Student: A leucine with a glutamate on one side and alanine on the other stands out from a helix on our target, an NTP pyrophosphohydrolase from Bacillota. The binder facing it is an antibody Fv.

The target sequence is: MKSFGERNYDLNYWKRTGAYAVIQNDHRQFLCVEDIDGNLFLVGGGVEEKESPELALLRESIEETGHEIQIVEVIGKAERHWVSEKYPKDSQHNIGILYVCELLEKVAEPIEKETMRWVEFNYLEKHLFHEHHLYLIKQYLNIA

The starting design is: VH: EVTLKESGPALVKPTQTLTLTCTFSGFSLATGIYIVGWIRQPPGKALEWLANILFPDIKNYNPSLKNRLTISKDTSKNQVVLTMTNMDPVDTATYYCARKDTKDGDVWGQGTMVTVSS VL: DIQMTQSPSSLSASVGDRVTITCLASEDIYGLLAWYQQKPGKAPKLLIYAADNLDSGVPSRFSGSGSGTDYTLTISSLQPEDFATYYCQQDLILSSTFGGGTKVEIK

How should I read the comparisons?

Tutor: Every structure and change in binding here is computed, and none is measured. Numbering runs sequentially along each chain, with no antibody scheme, so your leucine is target L55. Each design is built from the best design so far and compared with it.

Student: What does heavy-chain I35W do in CDR-H1?

Tutor: It is predicted to strengthen binding and is carried forward. The isoleucine rests against target L55, whereas the tryptophan only grazes it here. Nearby, heavy-chain L54 gains contact with target L58, so the larger ring may act indirectly, by adjusting how neighbouring residues meet the helix.

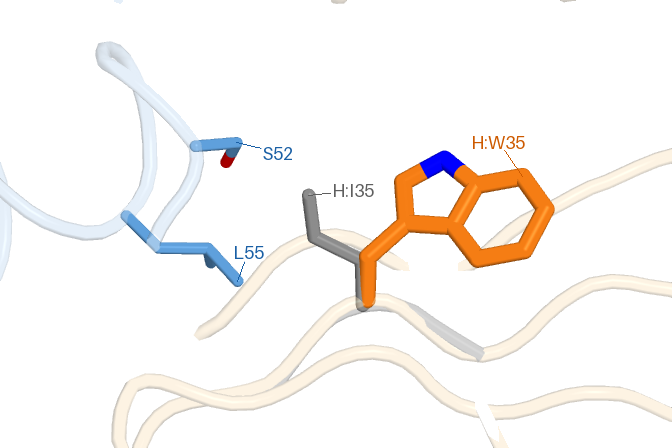
Heavy-chain I35W is shown near target S52 and L55, with the old side chain gray, the new one orange and target residues blue. Only one of the repeated predictions is pictured each time, with dashes for its possible hydrogen bonds; the text goes by what most predictions agree on, which may be fewer bonds.

Student: And light-chain L92R, in CDR-L3?

Tutor: That is predicted to be very harmful. Arginine lies against target V74 just as leucine does, and heavy-chain I33 even adds contact with target L55, so the contacts don't explain it. Placing a long, charged side chain against a nonpolar one may be costly.

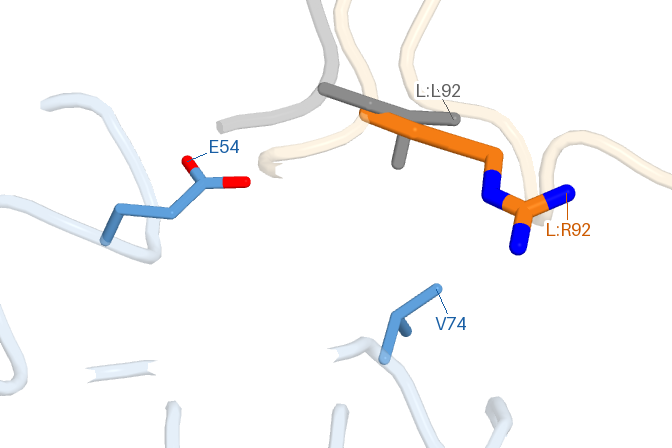
Light-chain L92R is shown with target E54 and V74.

Student: How does heavy-chain P56M fare in CDR-H2?

Tutor: It is predicted to be harmless, with no gain, so proline stays. Methionine keeps the contact with target E68 and trades target L104 for L58. The backbone of light-chain I93 gains a hydrogen bond to target E54, but heavy-chain I33 and L54 lose target L58, and heavy-chain F55 loses target E68. These changes plausibly cancel.

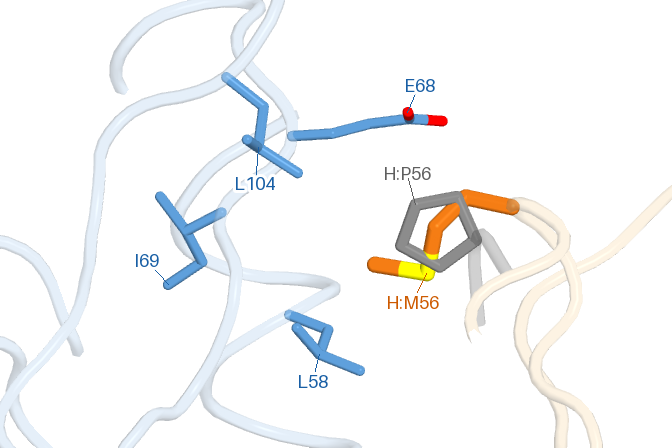
Heavy-chain P56M appears among target L58, E68, I69 and L104.

Student: What about light-chain Y30H, in CDR-L1?

Tutor: It is predicted to weaken binding greatly. The tyrosine lies across target V74, G76 and K77 on a strand. The histidine variant cannot be placed reliably, so its contacts are unknown, but a smaller, more polar ring may cover that stretch poorly.

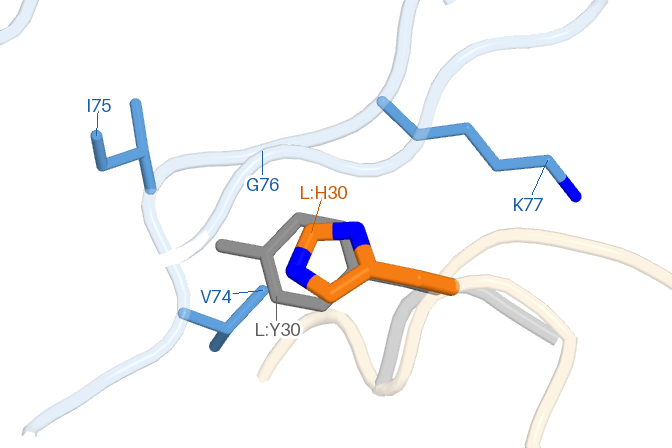
Light-chain Y30H is laid onto the earlier design's pose beside target V74, I75, G76 and K77.

Student: Suppose heavy-chain I33T and D104S come together.

Tutor: The pair is predicted to be very harmful. Beforehand, heavy-chain I33 in CDR-H1 sits against target L58 and R59, while D104 in CDR-H3 just brushes target K50. Afterwards there is no dependable arrangement to inspect. Losing nonpolar surface against the helix is a reasonable suspicion, but neither substitution can be blamed separately.

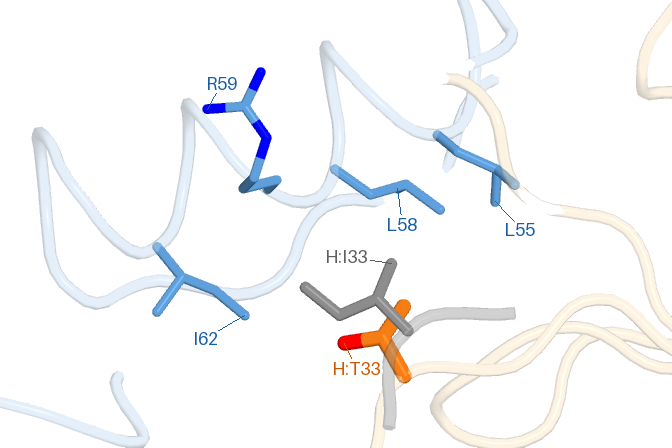
Heavy-chain I33T is overlaid on the earlier design's pose with target L55, L58, R59 and I62.

Student: What happens with light-chain I93P?

Tutor: Binding is predicted to weaken sharply. This CDR-L3 isoleucine touches target E54 and I71, and with proline the binder's placement becomes uncertain. Proline restricts the backbone and lacks an amide hydrogen, so it may disturb the loop as well as remove the branched side chain.

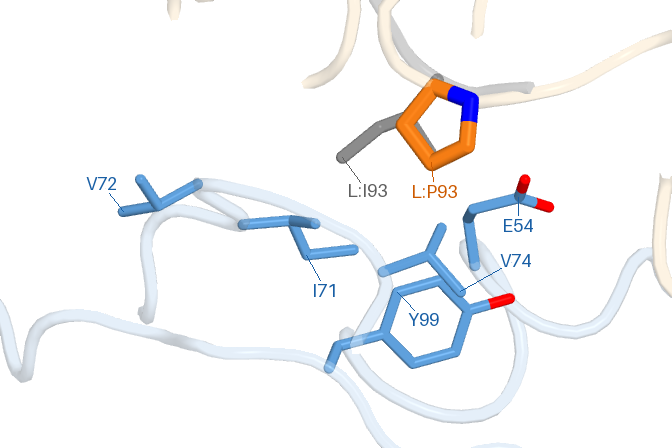
Light-chain I93P is shown with target E54, I71, V72, V74 and Y99.

Student: And light-chain L32I, back in CDR-L1?

Tutor: This too is predicted to be very harmful. Both isomers contact target P53, and light-chain D55 gains a salt bridge to target K50, so the contacts offer no clear cause. Isoleucine branches closer to the backbone, which might fit this loop badly.

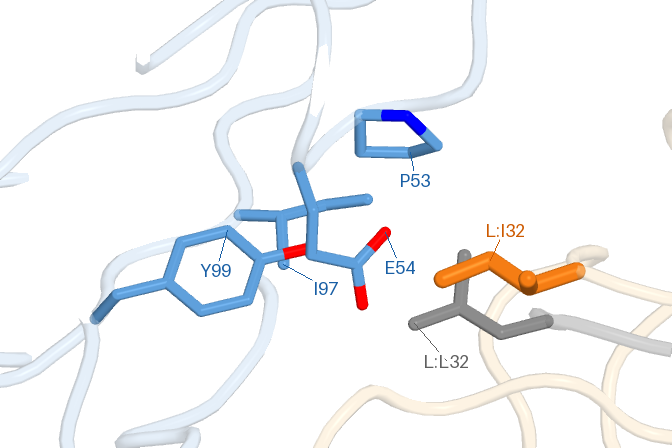
Light-chain L32I appears beside target P53, E54, I97 and Y99.

Student: What comes of heavy-chain F55Y with P56N?

Tutor: Together they are predicted to be helpful, and both enter the best design so far. The phenylalanine touches target L58, I62 and E68, while the tyrosine concentrates on E68 and hydrogen-bonds to it. Asparagine keeps proline's contact with target E68 but not L104, and heavy-chain L54 leaves target L58. Polar groups may suit the glutamate, though this design alone cannot divide the credit.

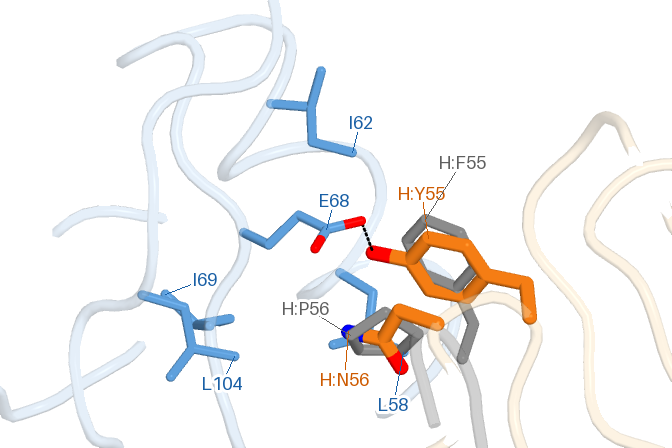
Heavy-chain F55Y and P56N are shown with target L58, I62, E68 and L104.

Student: What if heavy-chain Y55F follows, leaving the asparagine in place?

Tutor: Predicted binding is about the same, and tyrosine is retained. Phenylalanine gives up the hydrogen bond to target E68 but still touches it, and regains target L58 and I62. Since the hydroxyl is dispensable, heavy-chain P56N probably accounts for much of the pair's benefit.

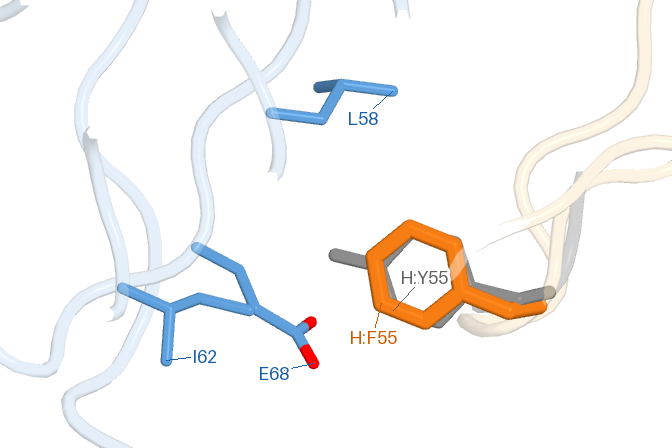
Heavy-chain Y55F is drawn beside target L58, I62 and E68.

Student: How does light-chain L92S compare?

Tutor: It is predicted to strengthen binding, and it is kept. Leucine's contact with target V74 gives way to a hydrogen bond from serine to target E54. A short hydroxyl side chain seems well placed for that carboxylate. Arginine could in principle pair with glutamate too, so its earlier result suggests that size and geometry matter more here than opposite charge.

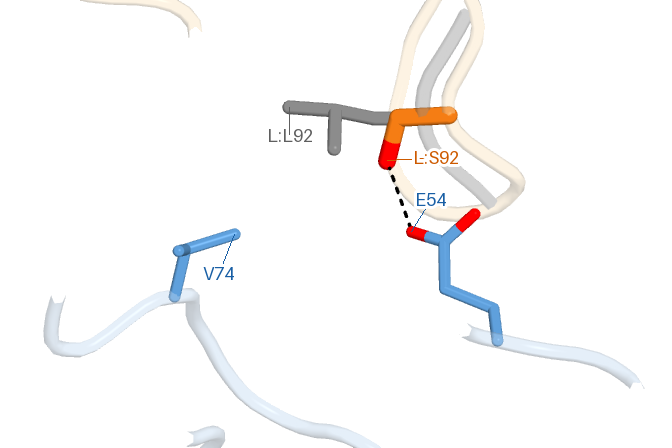
Light-chain L92S is shown next to target E54 and V74.

Student: What about heavy-chain G105Y combined with light-chain Y30W?

Tutor: That design is predicted to weaken binding severely. The CDR-H3 glycine hardly reaches target K50, and the light-chain tyrosine covers target V74, G76 and K77. With both enlarged, no trustworthy pose emerges. Either ring might crowd the interface, or the loop might need glycine's flexibility, but the effects cannot be separated.

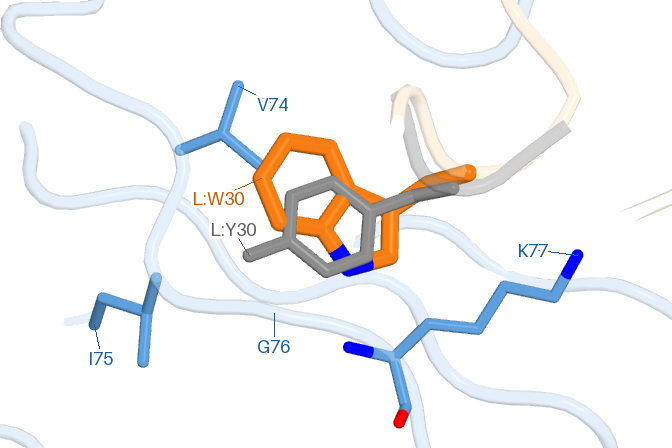
Light-chain Y30W appears with target V74, I75, G76 and K77.

Student: With light-chain S92 now present, what does heavy-chain Y55F do?

Tutor: Again it is predicted to be harmless, without improving matters, and tyrosine stays. The same exchange occurs: the hydrogen bond to target E68 goes, and contact with target L58 and I62 returns. The two arrangements appear to be worth about the same.

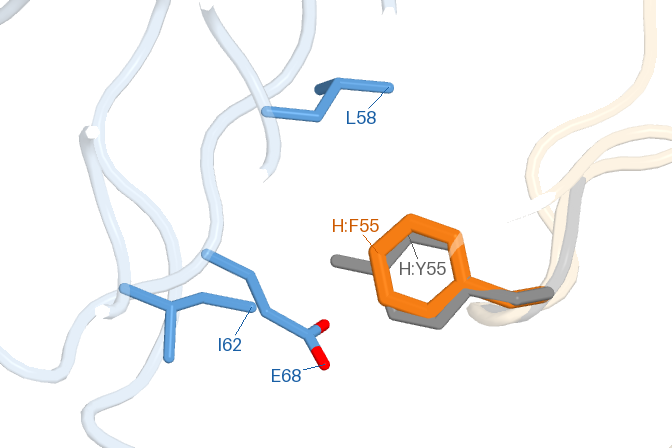
Heavy-chain Y55F is shown facing target L58, I62 and E68.

Student: And heavy-chain Y55N?

Tutor: It leaves predicted binding essentially unchanged and is not adopted. Asparagine only skims target E68, losing the tyrosine's hydrogen bond and close packing. No new contact explains the tolerance, which suggests that this position contributes little in the present background.

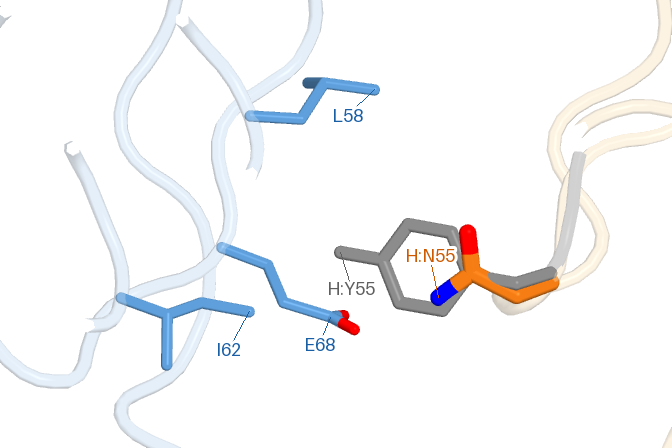
Heavy-chain Y55N is drawn with target L58, I62 and E68.

Student: Where does light-chain L32Y land?

Tutor: It is predicted to be harmful. Tyrosine keeps leucine's contact with target P53 and also reaches target I97, but light-chain Y49 loses its hydrogen bond to the backbone of target K50. The bulkier ring may gain its extra contact by shifting a neighbouring part of the interface.

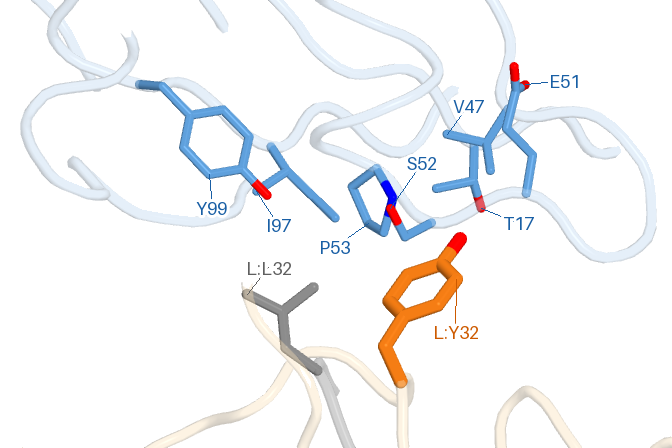
Light-chain L32Y is shown among target residues including E51, P53, I97 and Y99.

Student: What do heavy-chain Y55H and T102N do together?

Tutor: They are predicted to be harmless, but bring no advantage and are not kept. Histidine preserves the hydrogen bond to target E68 without tyrosine's packing. In CDR-H3, threonine touches target E51 and L55, while asparagine touches only E51. Those losses seem affordable, at least in combination.

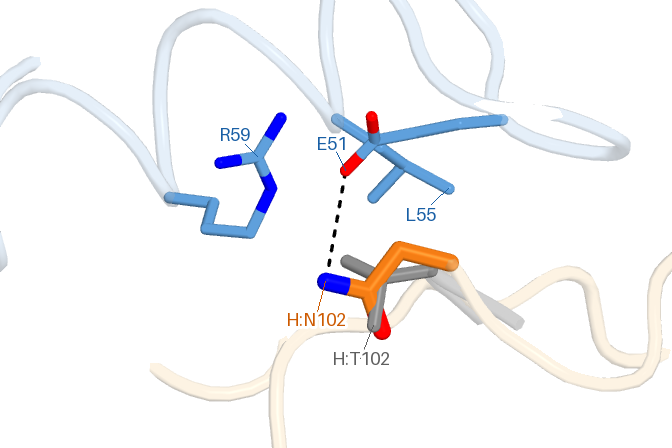
Heavy-chain T102N appears near target E51, L55 and R59.

Student: And heavy-chain W35L with light-chain L32Y?

Tutor: Predicted binding stays about level, so the best design so far stands. The tryptophan, which by now rests against target L55, becomes a leucine that scarcely reaches it. The tyrosine again adds target I97 to the contact with P53. Since light-chain L32Y alone is predicted to be harmful, the smaller heavy-chain residue may help accommodate it, though the contacts don't show how.

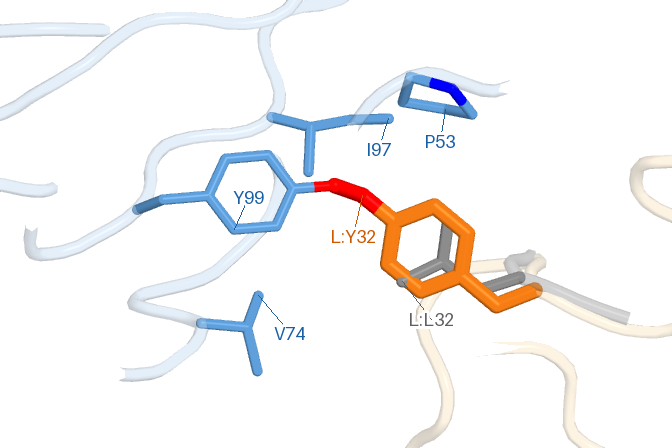
Light-chain L32Y is drawn beside target P53, V74, I97 and Y99.

Student: Which design comes out best overall?

Tutor: The one carrying heavy-chain I35W, F55Y and P56N with light-chain L92S. It is predicted to bind far more strongly than the start, and its interface is modelled with confidence. Heavy-chain Y55 and N56 both hydrogen-bond to target E68, while light-chain S92 and the backbone of I93 do the same with target E54.

Its sequence is: VH: EVTLKESGPALVKPTQTLTLTCTFSGFSLATGIYWVGWIRQPPGKALEWLANILYNDIKNYNPSLKNRLTISKDTSKNQVVLTMTNMDPVDTATYYCARKDTKDGDVWGQGTMVTVSS VL: DIQMTQSPSSLSASVGDRVTITCLASEDIYGLLAWYQQKPGKAPKLLIYAADNLDSGVPSRFSGSGSGTDYTLTISSLQPEDFATYYCQQDSILSSTFGGGTKVEIK

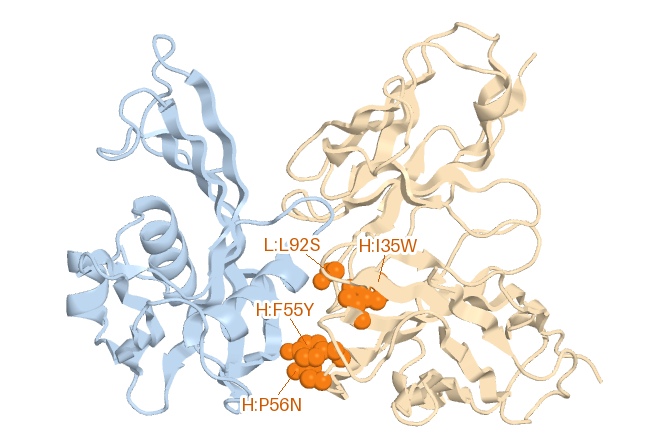
The whole final complex is shown with the target pale blue, the binder pale orange and the side chains that differ from the start as orange spheres.

Student: So what does this target want from a binder?

Tutor: The predictions favor nonpolar packing along the target's helix and strands, with small, neutral hydrogen-bonding partners for its glutamates. That means serine at light-chain 92 for target E54 and, probably, asparagine at heavy-chain 56 for target E68.

For packing, they favor light-chain Y30 over target V74 to K77, light-chain L32 against target P53, and light-chain I93 beside target E54. Tryptophan is preferred to isoleucine at heavy-chain 35, near target L55. Heavy-chain I33 seems worth keeping against target L58 and R59, although the evidence comes from a paired substitution. Heavy-chain 55 is permissive, accepting tyrosine, phenylalanine or asparagine, and histidine within a pair.

On the light chain, the predictions argue against arginine at 92, proline at 93, histidine at 30, and isoleucine or tyrosine as a lone substitution at 32. They also disfavor heavy-chain I33T with D104S, and heavy-chain G105Y with light-chain Y30W. The light-chain loops appear to need a close fit, and an added contact does not by itself mean stronger predicted binding.